Q: The target is a STAS domain-containing protein from Novimethylophilus: MALIEQQGQRLVIRGAMTVETVGTLLNESLPLLAADVEIDLGEVDDVDSSAISLMFEWLRLAQDRKVAVTYANLPSTMISLAKLYEVLEIIPQRAGAAH

The starting antibody Fv, numbered sequentially along each chain, is: VH: DVQLQESGPSLVKPSQTLSLTCSVTGDSIGSGIWSWIRKFPGNRLEYMGYVLLDGFALYNPSLKSRISITRDTSKNQYYLDLNSVTTEDTATYYCANDVGYYWGQGTLVTVSA VL: DIVLTQSPATLSVTPGNSVSLSCRASQSVSGLLHWYQQKSHESPRLLIKYASTLESGIPSRFSGSGSGTDFTLSINSVETEDFGMYFCQQSLSLIPTFGGGTKLEIK

Predicted starting complex, target first:
């Protein structure tokens, strides 16, 4: 189960970001990527490689819509996946976040 | 009104490096994801790779030892270098913004002795 | 790699009739499946993103459906300008892959 909730300029993702949920998360996010946003991943509790793919898809949508997307509070498992794919340094994160 | 235009040689000899330029107008390449895609004779499409934030690039594993995608934000251009080409690299090469809304017109590159 | 298999390879149709084109993925792509049209001597044109979202400027006779591994592009009442190649593409992988294409031709 996965949820996406808008809290002002933040989108909070809760639950799973996996092959089973990223399609639903993507579809629900489409109307929410209308302005610059921070996507908060601190309450994501289950990830697989499709999570990284969804993050890149949101960057593609942001490019098309000319809005900025940044990520915050990546779970440790997501950081590990991003390192495995050698993409951690290119994920736009909140200023001052550790890499 | 974003436009992409490929340029470079139409004929390359085996073992040489294929080098192409994509010139972009109507948007800055300093942000976003910018791709190279090729179409082989017989209509097979292959996603070659892309360059994104801070100039990092991601490559199709089948090409990783031979491919380089770079950019020059001051010229608003990005580039494909494909090393050690063979006749199997003969294809039409496209640059595209990665969401697929804007493609260049494509450039046919023939690899032949 | 996620392999996309399109069928049929060639589809002959009389204008005015409706058709469906199939794209099957070797594993779930979670709805990150897109459809492109490419006419002769043109660049590919995005028709549908995310399995079913019709792109701006694409005629409403085009529609997409499916989830998981099985996806369909439908063209209701084919027009003469619709003939050409159709490709599916998945973006669940960090490096996307394309299907082998379906050629839509006049019967």
């Amino acid at each position: 189960m996965a949820l996406i909730e808008q809290q002002g300029q933040r989108l909070v993702i809760r639950g799973a970001m996996t092959v089973e949920t990223v399609g639903t998360l993507l579809n629900e996010s489409l109307p929410l990527l209308a302005a610059d946003v921070e996507i908060d991943l601190g309450e994501v509790d289950d990830v697989d490689s499709s999570a990284i793919s969804l993050m890149f898809e949101w960057l593609r949508l942001a490019q098309d819509r000319k809005v900025a997307v940044t990520y915050a509070n990546l779970p440790s498992t997501m950081i590990s996946l991003a390192k495995l794919y050698e993409v951690l340094e290119i994920i736009p994160q909140r200023a001052g976040a550790a890499h | 009104d974003v436009q992409l235009q490929e340029s470079g040689p139409s004929l390359v000899k085996p073992s040489q490096t294929l080098s192409l330029t994509c010139s972009v107008t109507g948007d800055s390449i300093g942000s976003g994801i910018w791709s190279w895609i090729r179409k082989f004779p017989g209509n097979r499409l292959e996603y070659m790779g892309y360059v994104l934030l801070d100039g990092f690039a991601l490559y199709n594993p089948s090409l990783k030892s031979r491919i380089s995608i770079t950019r020059d934000t001051s010229k608003n251009q990005y580039y494909l270098d494909l090393n050690s080409v063979t006749t199997e690299d003969t294809a039409t090469y496209y640059c595209a913004n990665d969401v697929g809304y804007y493609w260049g017109q494509g450039t046919l590159v023939t690899v032949s002795a | 790699d996620i392999v996309l298999t399109q069928s049929p390879a060639t589809l002959s149709v009389t204008p005015g009739n409706s058709v469906s084109l199939s794209c099957r993925a070797s594993q779930s792509v979670s709805g990150l499946l897109h459809w492109y049209q490419q006419k002769s001597h043109e660049s590919p044109r995005l028709l549908i993103k995310y399995a079913s979202t019709l792109e701006s400027g694409i005629p409403s006779r085009f529609s997409g459906s499916g989830s998981g591994t099985d996806f369909t592009l439908s063209i209701n009442s084919v027009e003469t300008e619709d003939f050409g190649m159709y490709f599916c593409q998945q973006s669940l992988s960090l490096i996307p892959t394309f299907g082998g294409g379906t050629k839509l031709e006049i019967k």

A: Every structure and outcome here is predicted, and none rests on a binding measurement.

Q: What does VH Val99His, in CDR-H3, do?

A: It is predicted to be neutral, so the starting design remains the template, the best design so far. Histidine rests against target Arg60 as valine does, and adds a hydrogen bond to target Asp64 that brings no clear advantage.

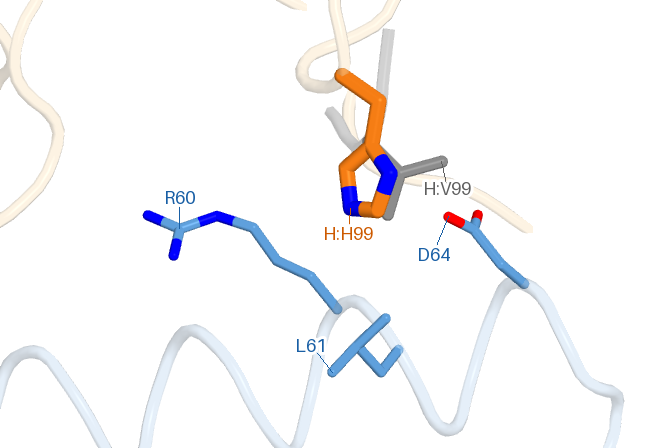
VH Val99His, with the old side chain in gray, the new one in orange, and target Arg60, Leu61 and Asp64 in blue. The close-ups each come from a single predicted structure, whose polar contacts are dashed; the text follows the consensus of the predictions, so the two can differ.

Q: What about VH Leu52Val, in CDR-H2?

A: It ranks about the same and is not kept. The shorter side chain still reaches target Ile90. Elsewhere, VL Leu92 gains packing against target Ser53, while VH Leu58 loses touch with target Phe56.

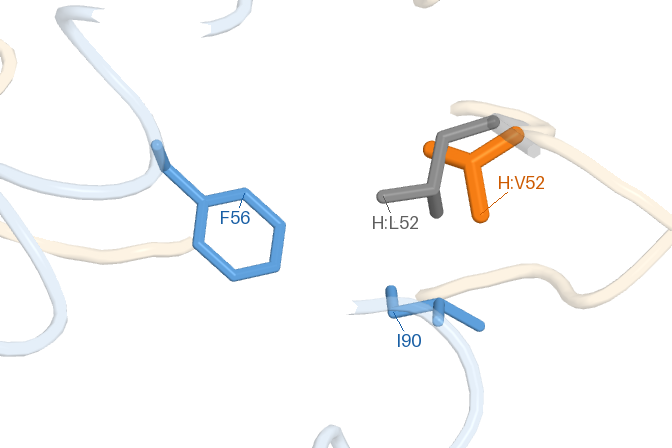
VH Leu52Val beside target Phe56 and Ile90.

Q: How does VL Leu94Gln, in CDR-L3, fare?

A: It ranks far worse. Leucine nestles against target Ile52, Phe56 and Tyr85, whereas the glutamine variant cannot be placed reliably on the target. A polar amide probably suits this hydrophobic patch poorly.

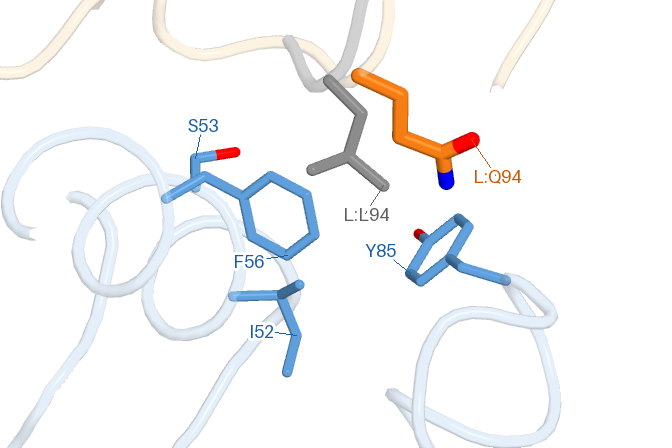
VL Leu94Gln laid onto the template's pose, with target Ile52, Ser53, Phe56 and Tyr85.

Q: And VH Asp27Ile, in CDR-H1?

A: This mutation is predicted to weaken binding. Aspartate forms a salt bridge with target Lys66, which isoleucine cannot do. That loss is a plausible cause, though the variant's binding geometry is uncertain.

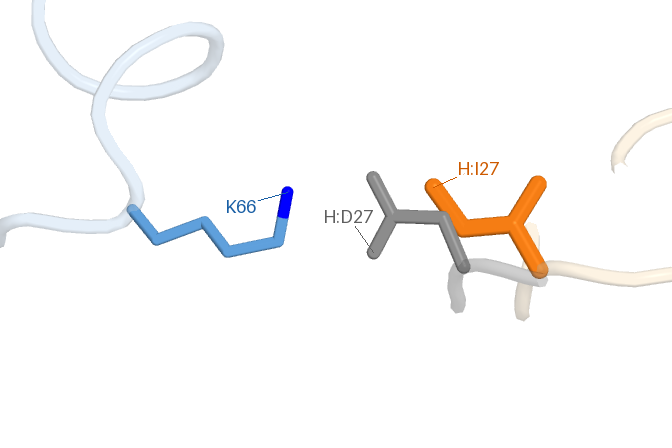
VH Asp27Ile near target Lys66.

Q: What happens with VH Gly32Asp, in the same loop?

A: By the model, the design is far less likely to bind. Glycine only grazes target Gln63, and the variant has no dependable placement, so contacts do not explain the drop. The loop may need glycine's small size or backbone freedom.

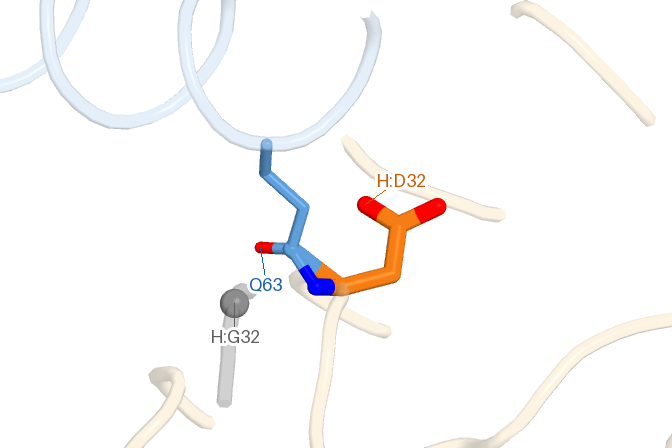
VH Gly32Asp next to target Gln63.

Q: What comes of VH Tyr101Asp/VL Ser91Thr, in CDR-H3 and CDR-L3?

A: The pair is predicted to be neutral, and the template stays. VH Tyr101 touches and hydrogen-bonds to target Asp64, while aspartate puts a like charge beside it. VL Thr91 preserves serine's hydrogen bond to target Glu57, and VH Ile33 picks up contact with target Leu59. Gains may offset losses, but this step cannot separate the mutations.

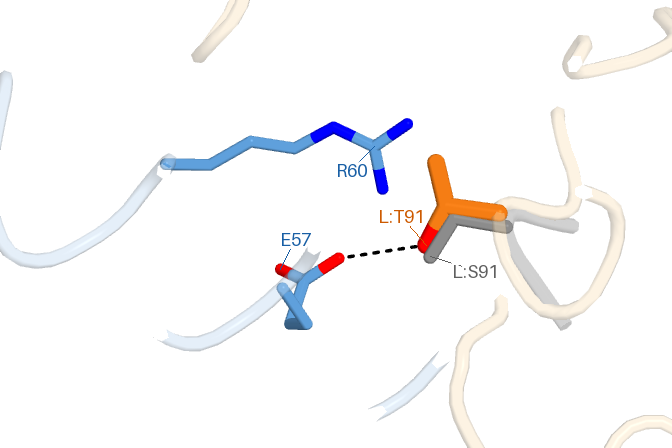
VL Ser91Thr with target Glu57 and Arg60.

Q: And VH Tyr50Gly/VL Ser93Asp, in CDR-H2 and CDR-L3?

A: Together they rank about level with the template and are not carried forward. Glycine gives up tyrosine's packing against target Phe56, and VH Leu58 loses contact with target Val87. VL residue 93 only brushes target Ser53 either way. The tyrosine ring seems dispensable, at least in this pairing.

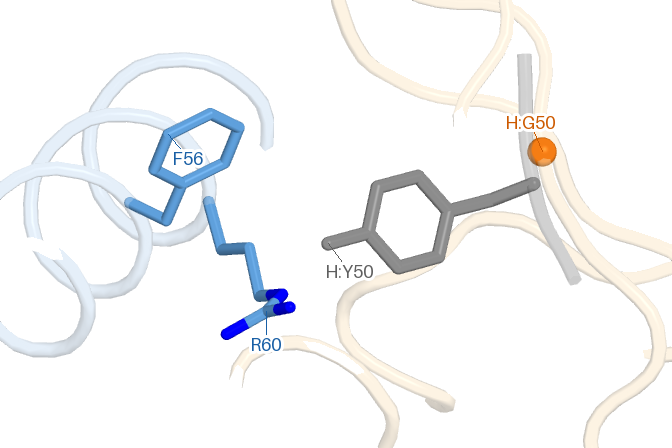
VH Tyr50Gly beside target Phe56 and Arg60.

Q: What is the effect of VH Phe56Lys, in CDR-H2?

A: It ranks better and becomes the template. Phenylalanine lies against target Glu89 and Ile90. Lysine keeps the Ile90 contact and forms a salt bridge with Glu89. A hydrocarbon stem with a positive tip probably fits this mix of nonpolar and acidic surface better than a ring does.

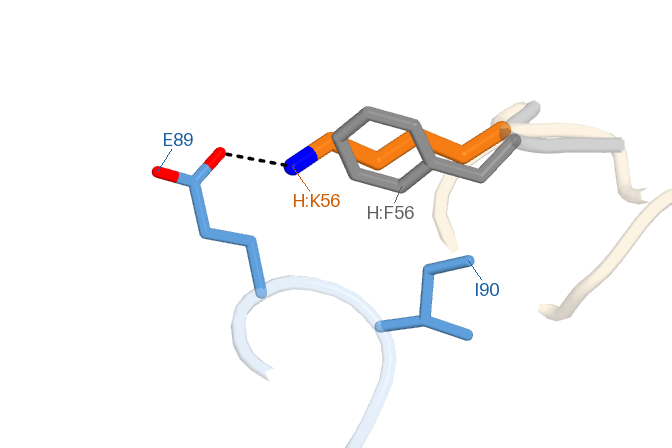
VH Phe56Lys with target Glu89 and Ile90.

Q: How about VL Tyr50Met, in CDR-L2?

A: It is predicted to be strongly deleterious. Tyrosine sits against target Leu26, Leu30, Glu57 and Leu61, and hydrogen-bonds to Glu57. With methionine, no convincing bound arrangement emerges. A flexible thioether presumably replaces neither the broad ring nor its hydroxyl.

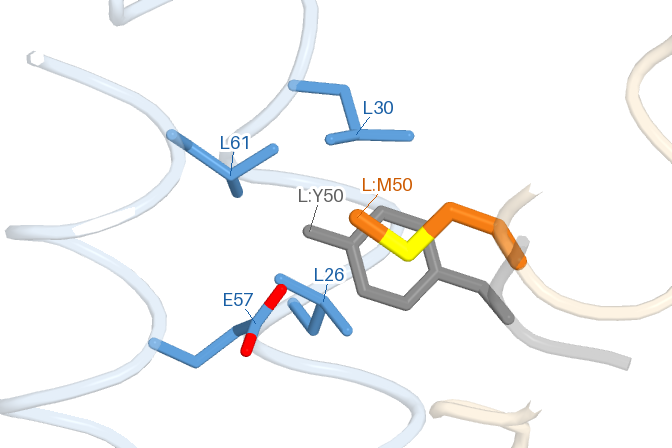
VL Tyr50Met among target Leu26, Leu30, Glu57 and Leu61.

Q: On the other chain, what does VH Tyr50Arg do?

A: It ranks far worse. Tyrosine contacts target Phe56, and the arginine variant's position on the target is unresolved. Since glycine is tolerated here in the earlier pair, losing the ring is unlikely to be the whole reason. A bulky positive group near target Phe56 and Arg60 is the likelier problem.

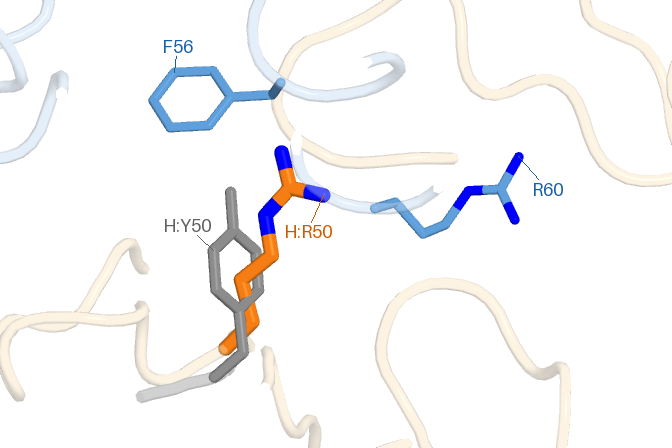
VH Tyr50Arg near target Phe56 and Arg60.

Q: What about VH Leu52Phe, in CDR-H2?

A: It is predicted to strengthen binding, and joins VH Lys56 in the template. Leucine touches target Ile90, while phenylalanine reaches target Phe56 as well. VH Lys56 also gains packing against target Glu89. With valine neutral here, the benefit plausibly comes from a larger ring covering more hydrophobic surface.

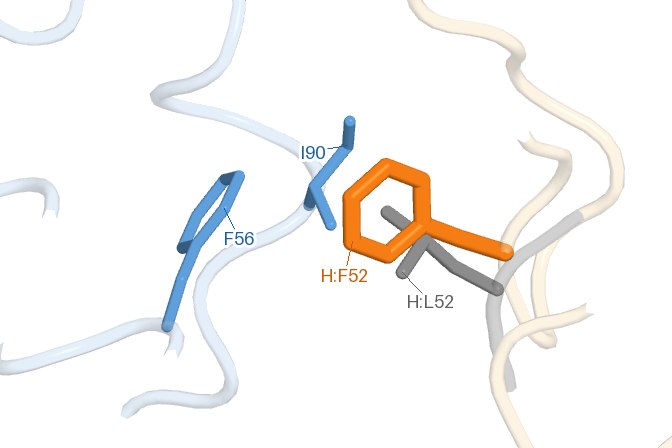
VH Leu52Phe with target Phe56 and Ile90.

Q: How does VH Asp98Ser, in CDR-H3, compare?

A: It ranks worse and is dropped. Both side chains lie against target Arg60, so the contacts offer no direct explanation. Aspartate forms a salt bridge with that arginine in the starting design, which hints that its charge may still help.

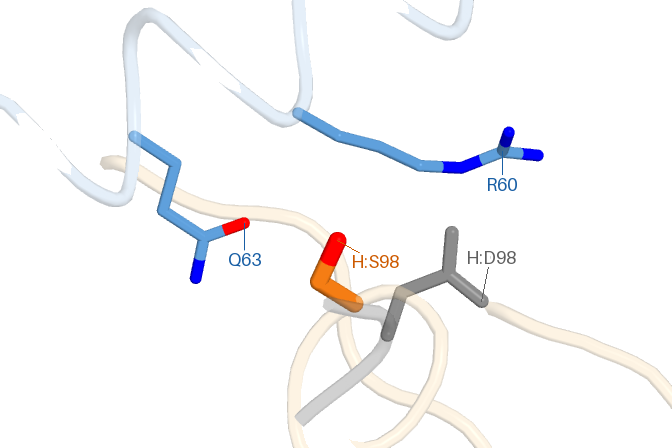
VH Asp98Ser beside target Arg60 and Gln63.

Q: And at its neighbor, VH Val99Phe?

A: The ranking is essentially unchanged, so valine stays. The ring leans on target Arg60 as valine does and finds no new partner. Taken with histidine, this suggests the position accepts extra bulk without profiting from it.

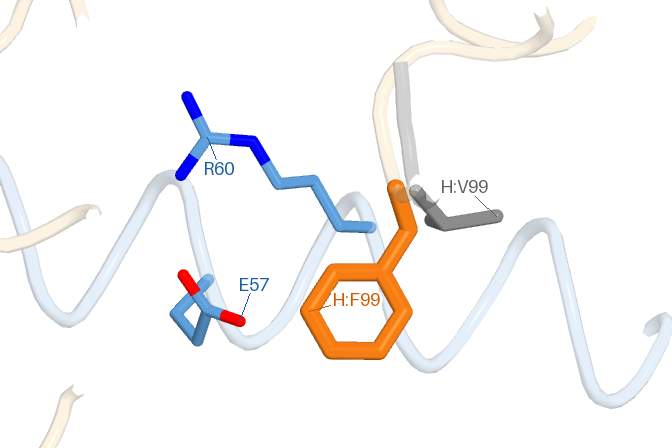
VH Val99Phe near target Glu57 and Arg60.

Q: What does VL Leu94Asp, in CDR-L3, do?

A: The model makes it far less likely to bind. Leucine's fit against target Ile52, Phe56 and Tyr85 gives way to a complex too uncertain to interpret. As with glutamine, the probable cost is a polar group, now charged, facing a nonpolar patch.

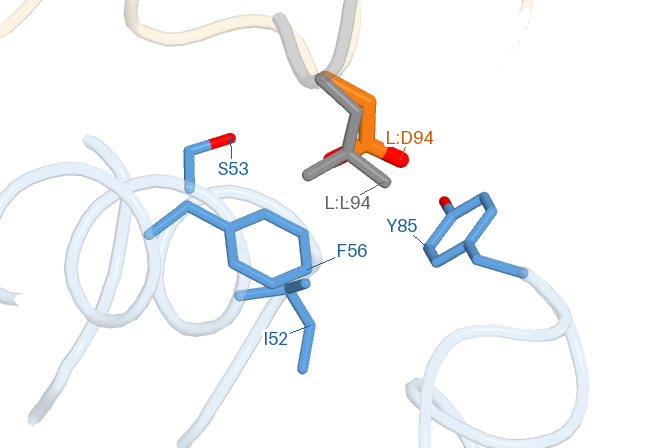
VL Leu94Asp with target Ile52, Ser53, Phe56 and Tyr85.

Q: What happens with VH Ile33Phe/VH Tyr101Arg, in CDR-H1 and CDR-H3?

A: This step is predicted to be beneficial, and both mutations enter the template. VH Phe33 retains isoleucine's backbone hydrogen bond to target Gln63 and adds packing against target Phe56, Leu59 and Arg60. VH Arg101 replaces tyrosine's packing against target Asp64 with a salt bridge. Elsewhere, VH Leu53 meets target Ile90, and VH Lys56 gains a salt bridge with target Glu86 while losing its packing against Glu89. Both the added burial and the charge pairing could help, but neither mutation is tested alone.

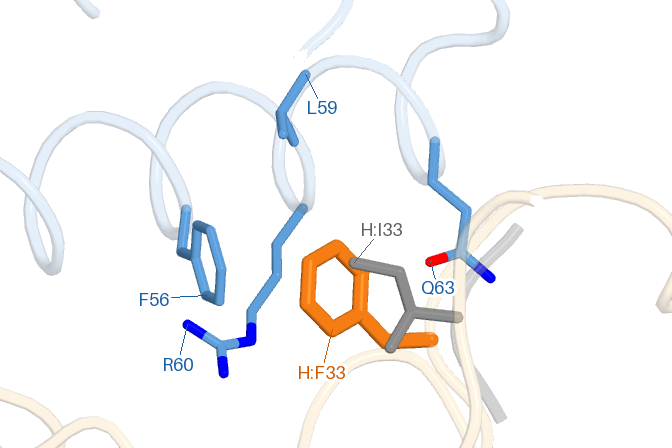
VH Ile33Phe with target Phe56, Leu59, Arg60 and Gln63.

Q: Which design is best overall?

A: The one carrying VH Ile33Phe/Leu52Phe/Phe56Lys/Tyr101Arg, with VL unchanged. It ranks far better than the start, although its predicted interface is only moderately confident. Its sequence is: VH: DVQLQESGPSLVKPSQTLSLTCSVTGDSIGSGFWSWIRKFPGNRLEYMGYVFLDGKALYNPSLKSRISITRDTSKNQYYLDLNSVTTEDTATYYCANDVGRYWGQGTLVTVSA VL: DIVLTQSPATLSVTPGNSVSLSCRASQSVSGLLHWYQQKSHESPRLLIKYASTLESGIPSRFSGSGSGTDFTLSINSVETEDFGMYFCQQSLSLIPTFGGGTKLEIK

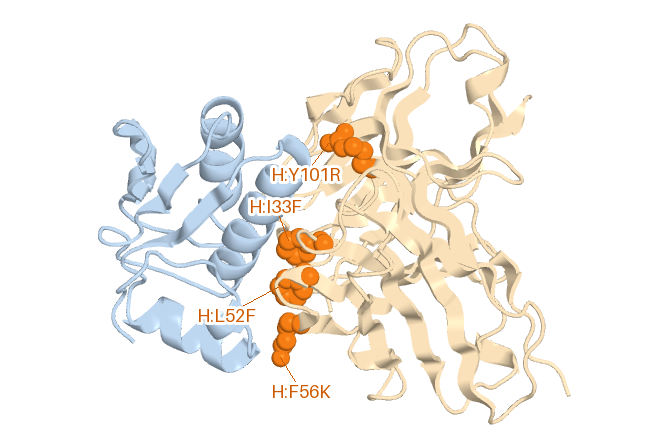
The whole final complex, with the target in pale blue, the binder in pale orange, and side chains that differ from the start as orange spheres.

Q: So what does this target want from a binder?

A: The predictions favor hydrophobic cover around target Phe56. That means leucine at VL 94, phenylalanine at VH 52 and, as part of a paired change, phenylalanine at VH 33. They also favor tyrosine at VL 50, its ring against the target's leucines and its hydroxyl toward target Glu57, which VL Lys49 and Ser91 also engage.

Around that core they favor complementary charges: VH Asp27 for target Lys66, VH Lys56 for target Glu86 or Glu89, and VH Arg101, introduced alongside VH Phe33, for target Asp64. Aspartate is preferred to serine at VH 98, though in the final design it sits near the like charge of target Asp64.

Extra bulk at VH 99 offers no predicted gain. The changes to avoid, by the model, are polar side chains at VL 94, methionine at VL 50, arginine at VH 50, aspartate in place of VH Gly32, and isoleucine in place of VH Asp27.